# Mutating a nanobody against a DUF1844 protein

The target was a DUF1844 domain-containing protein from Myxococcia.

Target sequence: MADEKKPAPIDFYTFCVSLGSSAFVHMGDAPHPETGEAHANLVLAQQTIDILGMLQDKTKGNLTEEEARFLDNLLDDLRLRYVTKASGKG

Starting nanobody: QVQLVESGGGLVRTGGSLRLSCAASGSNAALGLWKWYRQAPGLQREWIATIAFFGLTAYASSVEGRFTGSRENEETVYLYLNNLEPEDTAVYYCEVIDGFDLFSYWGQGTQVTVSS

The two are predicted to dock like this:
């Protein structure tokens, strides 16, 4: 049964996805939600990826195995995309 | 706003397979978490799968190894249901959690019925 639109409960996965989505937009790989335009800003992309990296460090030893794997895979994807964009291969 | 349509449900025999799809439209739905749930009559809705926009998947233990989720493109995810059993009979729902506004959006559901 469909429910009405409502804010999702915040958890580790939705928090990480929010930051990951922002990084994708900053790499120009998805349109900006407010403007509808894709525009790369690699400084902001790097900053967002660094925030996720700091999150990984600060949560070490406190994540479930699934949470750790989730964040690890997200960071691997974002870092590879960033390197590709920064090198001009993208 | 994001709008979701599930499809692919139907009647299938025990041991059979189905492919469910969830099609979404709207800004940034593709950058969120896609989740599948099911609800049998008289029971609480059960989470069964998550598909992140970067490709990672996770499954409830009750379906792991039998169900596989995949992202087809920015607007569509699939859930492959294999080795279906009568206890898999339920209405299957897709949810998208938008990566920017963090709102939860739901479809109307698609019925899966597994006969013995």
């Amino acid at each position: 049964m469909a429910d009405e639109k409502k804010p999702a409960p915040i958890d580790f996965y939705t928090f990480c996805v929010s930051l990951g989505s922002s990084a994708f937009v900053h790499m120009g790989d998805a349109p900006h939600p407010e403007t509808g335009e894709a525009h790369a800003n690699l400084v902001l992309a790097q900053q967002t990826i660094d925030i996720l990296g700091m999150l990984q460090d600060k949560t070490k030893g406190n994540l479930t195995e699934e949470e750790a794997r989730f964040l690890d895979n997200l960071l691997d994807d974002l870092r590879l995309r960033y390197v590709t964009k920064a090198s001009g291969k993208g | 706003q994001v709008q979701l349509v599930e499809s692919g449900g139907g009647l299938v025999r025990t041991g059979g397979s189905l492919r469910l799809s969830c099609a979404a439209s709207g800004s940034n739905a593709a950058l969120g978490l896609w989740k599948w749930y099911r609800q049998a009559p008289g029971l609480q809705r059960e989470w069964i799968a998550t598909i992140a926009f970067f490709g990672l998947t996770a499954y409830a233990s009750s379906v792991e190894g039998r169900f596989t989720g995949s992202r087809e493109n920015e607007e569509t995810v699939y859930l492959y249901l294999n080795n279906l059993e009568p206890e898999d009979t339920a209405v299957y729902y897709c949810e998208v959690i938008d990566g920017f506004d963090l709102f939860s959006y739901w479809g109307q559901g698609t019925q899966v019925t597994v006969s013995s």

The site combined a helical face with nearby loops. The nanobody's CDR1 and CDR2 lay against helical residues of the target, including Val17, Phe24 and Phe70, while CDR3 reached from target Pro33 to the N-terminal stretch at Lys5 to Ala8.

Numbering is sequential along each chain, and all mutations belong to the nanobody. Each round started from the best design so far, called the reference. All structures and binding changes were computed, with nothing measured in the lab.

## 1. Phe100→Asp

When Phe100→Asp was introduced, the predicted complex was weaker. In CDR3, Phe100 had rested against target Ser21, Val25 and Pro33. The mutant could not be placed reliably, but a small, charged group probably suited this largely nonpolar patch poorly. Phenylalanine stayed.

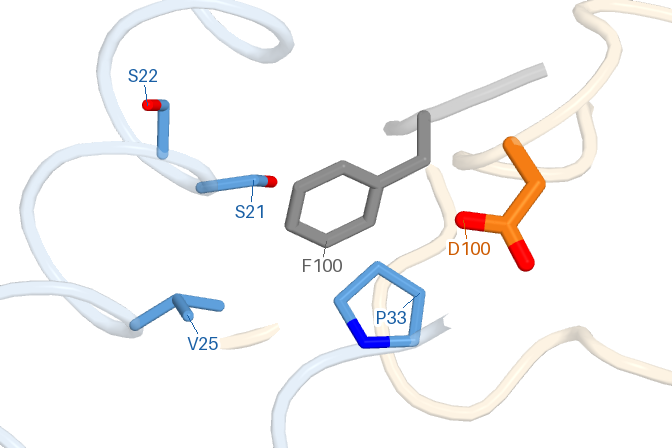
Phe100→Asp, with the old side chain gray, the new one orange, and target Ser21, Ser22, Val25 and Pro33 blue. Dashes in these pictures mark polar contacts in a single prediction; a bond that most other predictions lack is treated as absent in the text.

## 2. Trp34→Phe/Phe53→Tyr/Gly99→Pro

As I read the prediction, Trp34→Phe/Phe53→Tyr/Gly99→Pro was a gain for binding. In CDR2, Tyr53 kept the ring's contacts with target Val17, Gly20 and Phe24, reached Leu74, and added hydrogen bonds to the backbone of Val17 and Ser21. In CDR3, Gly99 had only grazed the helix, whereas Pro99 lay against target Ser21 and hydrogen-bonded through its backbone to Ser18. Position 34 in CDR1 made no lasting contact in either form.

Elsewhere, Lys35 gained a hydrogen bond to target Thr14 and Trp47 met target Tyr13, while nanobody Leu31 and Leu33 lost some packing. This round could not apportion credit, and all three mutations entered the reference.

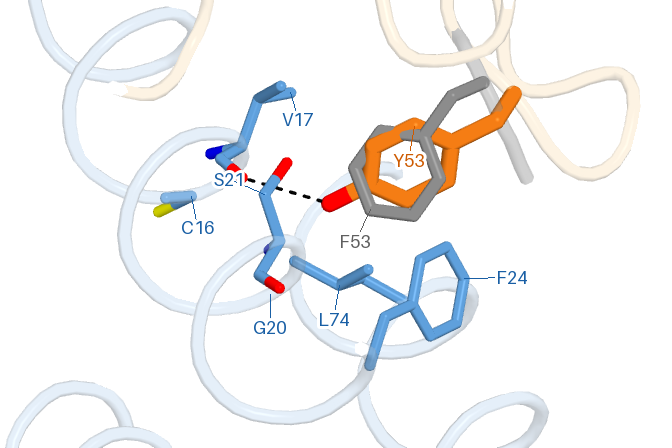
Phe53→Tyr with target Cys16, Val17, Gly20, Ser21, Phe24 and Leu74.

## 3. Phe100→Glu

It seemed that Phe100→Glu, placed in the reference, was highly unfavorable to predicted binding. It removed the ring that covered target Ser21, Val25 and Pro33, and no trustworthy binding geometry emerged. Like aspartate, glutamate was discarded, suggesting that extra length did not make an acid acceptable here.

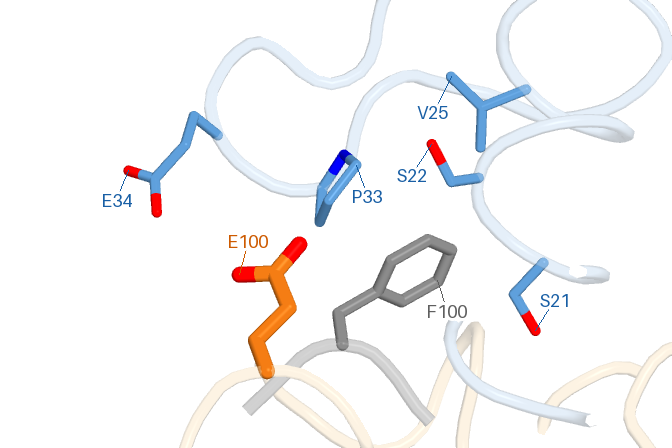
Phe100→Glu with target Ser21, Ser22, Val25, Pro33 and Glu34.

## 4. Leu102→Met

When introduced into this nanobody, Leu102→Met impaired modelled binding. This CDR3 residue kept its backbone hydrogen bond with target Ala8, but its packing moved from target Ile10 to Thr14. Branched leucine may have fitted better than flexible methionine, and it was retained.

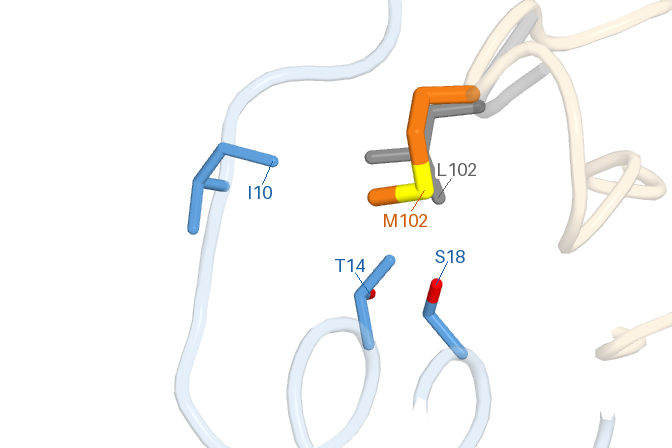
Leu102→Met with target Ile10, Thr14 and Ser18.

## 5. Ala58→Pro/Tyr59→Met/Leu102→Ile

With Ala58→Pro/Tyr59→Met/Leu102→Ile applied, contact with the target was expected to weaken sharply. In CDR2, Ala58 had touched target Tyr13 and Glu66, and the Tyr59 backbone had hydrogen-bonded to that glutamate. Leu102 had engaged target Ala8 and Ile10. The mutant's placement was uncertain. Proline might have distorted the backbone, but no single mutation could be blamed, and none was kept.

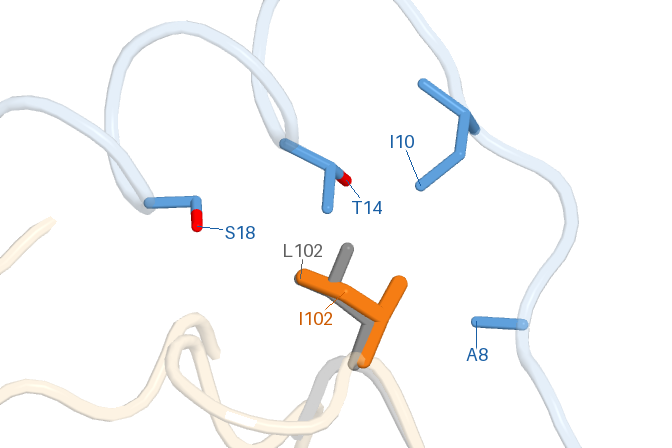
Leu102→Ile with target Ala8, Ile10, Thr14 and Ser18.

## 6. Pro99→Gly

When Pro99→Gly was introduced, the computed complex was much weaker. Proline had engaged target Ser18 and Ser21, and the reversion left no dependable arrangement to inspect. This isolated one mutation from round 2 and showed that it mattered in this background, perhaps because proline's ring held CDR3 in shape. Pro99 remained.

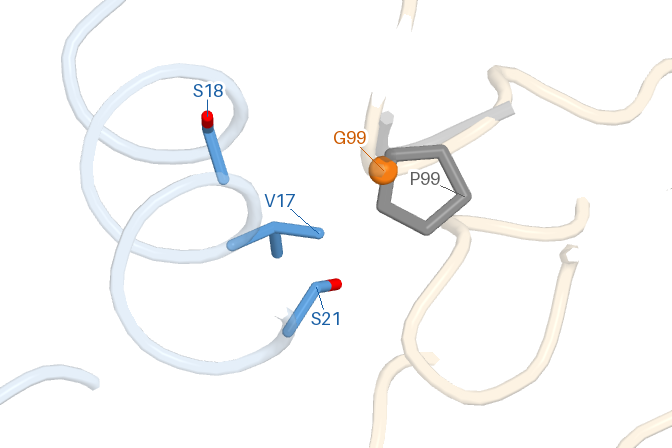
Pro99→Gly with target Val17, Ser18 and Ser21.

## 7. Tyr53→Arg/Tyr59→Lys/Glu95→Phe

The way I saw it, Tyr53→Arg/Tyr59→Lys/Glu95→Phe was a large predicted loss for binding. Tyr53 had nestled among target Val17, Gly20, Phe24 and Leu74, Tyr59 had bonded to target Glu66, and Glu95 in CDR3 had just brushed target Ala8. The new contacts could not be established. Arginine's charge in a nonpolar hollow was a plausible but unisolated cause, and the set was dropped.

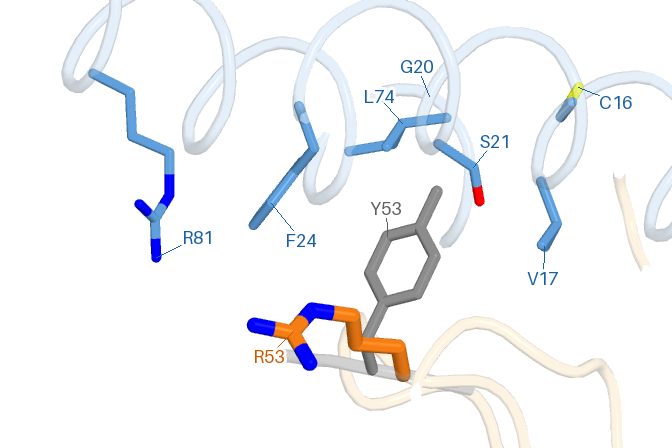
Tyr53→Arg with target residues including Val17, Gly20, Phe24, Leu74 and Arg81.

## 8. Ala52→Thr

Placed in the reference, Ala52→Thr appeared very unfavorable to computed binding. The methyl group of this CDR2 alanine had sat against target Phe70. Threonine gave no convincing docked structure, possibly because its branched, polar side chain lacked room beside the ring. Alanine was kept.

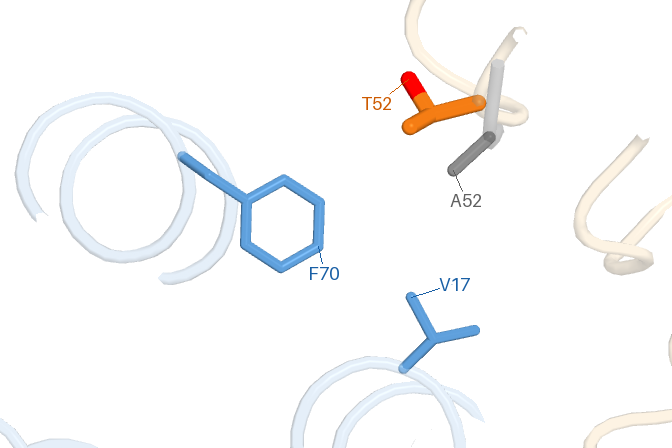
Ala52→Thr with target Val17 and Phe70.

## 9. Ile97→Thr

Introduced into this nanobody, Ile97→Thr improved predicted binding. In CDR3, isoleucine had touched target Ala8 and Thr14, while threonine touched only Ala8. The contacts did not explain the gain, although a smaller, more polar residue may have been easier to accommodate. Thr97 joined the reference.

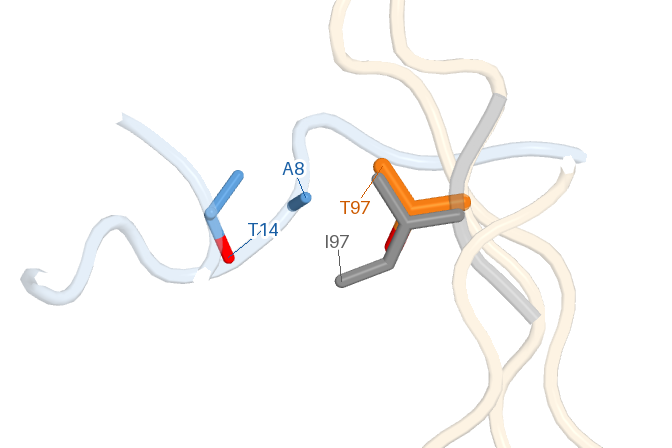
Ile97→Thr with target Ala8 and Thr14.

## 10. Leu102→Phe

When Leu102→Phe was applied, the association was expected to weaken greatly. Phenylalanine preserved the contacts with target Ala8 and Ile10 and also reached Thr14 and Ser18. However, Asp101 lost its salt bridge to target Lys5, and Phe54 lost contact with target Arg81. The bulkier ring may have shifted the loop, making its extra packing costly. Leucine stayed.

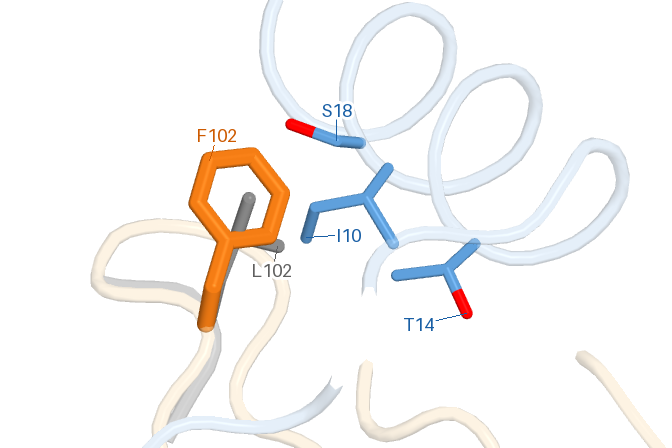
Leu102→Phe with target Ile10, Thr14 and Ser18.

## 11. Phe103→Glu

With Phe103→Glu introduced, the modelled complex was far weaker. The CDR3 ring had lain along target Lys5, Lys6 and Pro7, but glutamate found no stable partner despite the nearby lysines. The Asp101 salt bridge also vanished, as did the contacts of Thr97 and the Leu102 backbone with target Ala8. Phenylalanine probably helped anchor this whole stretch, and it was retained.

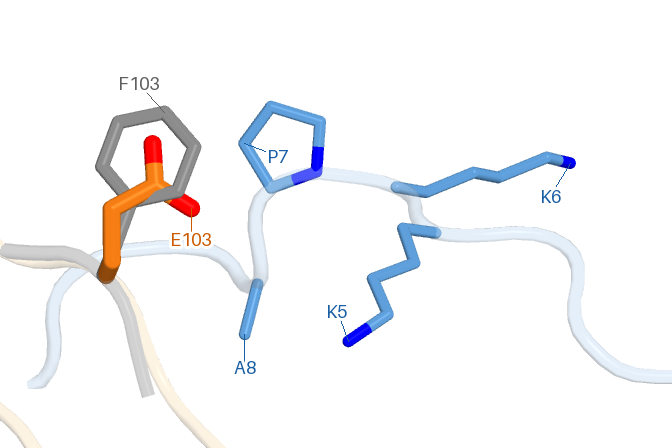
Phe103→Glu with target Lys5, Lys6, Pro7 and Ala8.

## 12. Gly32→Ser

To my eye, Gly32→Ser was a gain for predicted binding. Neither residue at this CDR1 position touched the target consistently, and Phe54 lost its contact with target Arg81, so the contacts offered no explanation. Serine might have reduced the loop's flexibility. It was carried forward.

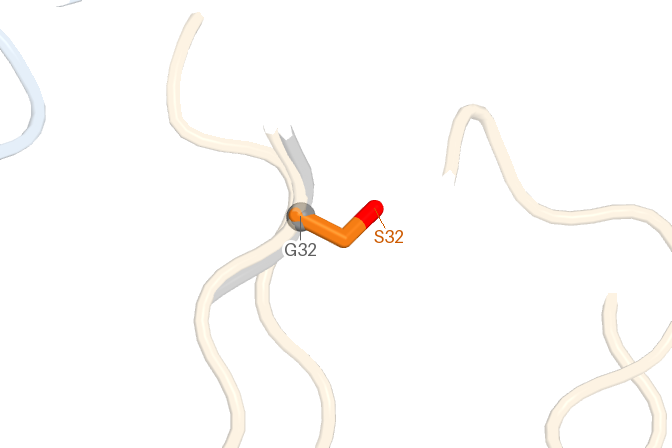
Gly32→Ser, with no target residue close enough to draw.

## 13. Ala29→Leu

It seemed that Ala29→Leu, placed in the reference, was inconsequential for modelled binding. This CDR1 position made no persistent contact before or after, so the added nonpolar surface presumably had nothing to cover. The reference stood.

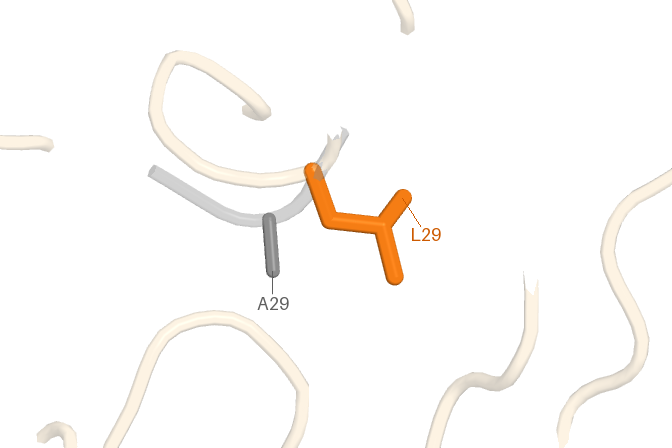
Ala29→Leu, with no target residue near enough to show.

## 14. Lys35→Asp

When introduced into this nanobody, Lys35→Asp impaired computed binding. The CDR1 lysine had formed a salt bridge with target Asp11 and a hydrogen bond to target Thr14. Aspartate made neither, and framework Trp106 lost contact with target Pro9. A short acid likely lacked both the reach and the charge needed, so lysine remained.

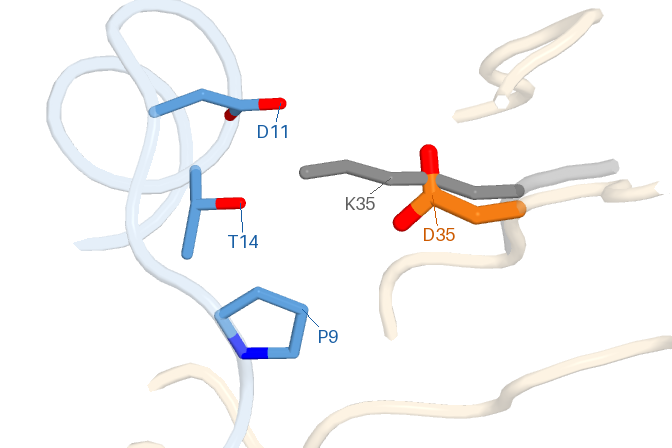
Lys35→Asp with target Pro9, Asp11 and Thr14.

## 15. Ala30→Glu

With Ala30→Glu applied, binding was expected to persist about unchanged. Neither side chain at this CDR1 position engaged the target steadily. Nanobody Thr50 gained contact with target Tyr13 without evident benefit, and the mutation was not adopted.

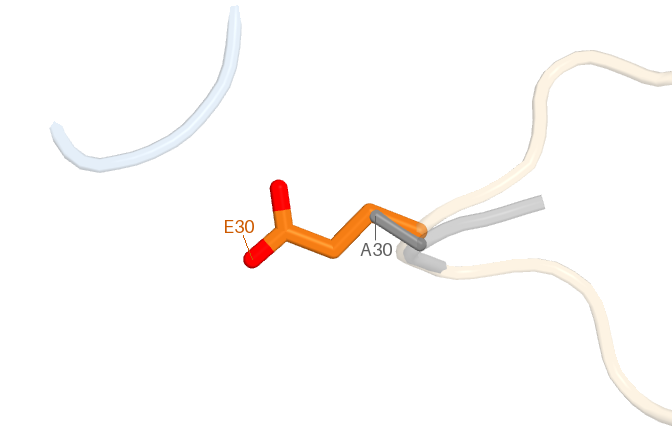
Ala30→Glu, with no target residue within drawing distance.

## 16. Pro99→Leu

When Pro99→Leu was introduced, the predicted complex was much weaker. Leucine kept the backbone hydrogen bond to target Ser18 and spread across Val17, Ser18 and Ser21. Ala58 gained contact with target Phe70, but Phe54 parted from target Asp77 and Leu78, and Trp106 from target Pro9. Together with the glycine result, this suggested that proline's rigidity mattered more than contact area. Proline stayed.

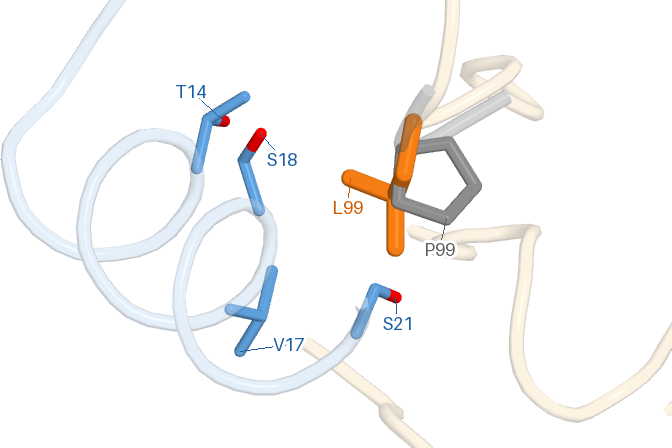
Pro99→Leu with target Thr14, Val17, Ser18 and Ser21.

## The final design and the target's preferences

The best design came from round 12 and carried Gly32→Ser/Trp34→Phe/Phe53→Tyr/Ile97→Thr/Gly99→Pro. Its interface was modelled with confidence, and its predicted binding was far better than the starting nanobody's.

Final sequence: QVQLVESGGGLVRTGGSLRLSCAASGSNAALSLFKWYRQAPGLQREWIATIAYFGLTAYASSVEGRFTGSRENEETVYLYLNNLEPEDTAVYYCEVTDPFDLFSYWGQGTQVTVSS

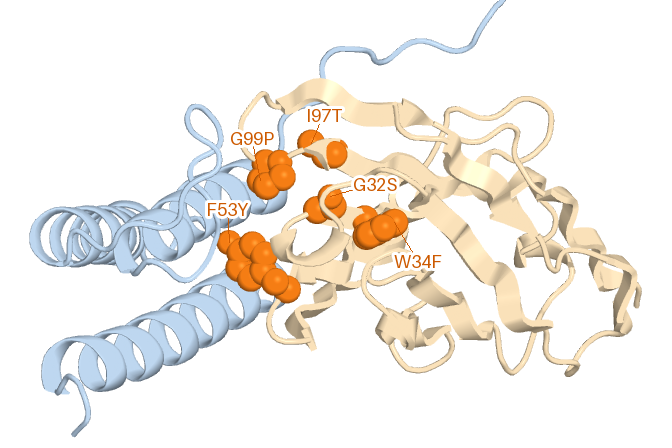
The final complex, with the target pale blue, the nanobody pale orange and the mutated side chains as orange spheres.

On the helical face, the predictions favored phenylalanine at nanobody position 100 against target Val25 and Pro33, rigid proline at 99, and small alanine at 52 beside target Phe70. Tyrosine at 53 combined packing with hydrogen bonds, although it was never tested alone.

Toward the target's N-terminus, they favored lysine at 35 opposite target Asp11, leucine at 102 against target Ile10, and an aromatic ring at 103 along target Lys5 to Pro7, flanked by backbone hydrogen bonds. Threonine at 97 and serine at 32 helped for less visible reasons, while the mutations at 29 and 30 made little difference.

The predictions argued against acids at 35, 100 and 103, threonine at 52, and the replacements tried for Pro99 and Leu102, even those that touched more of the target.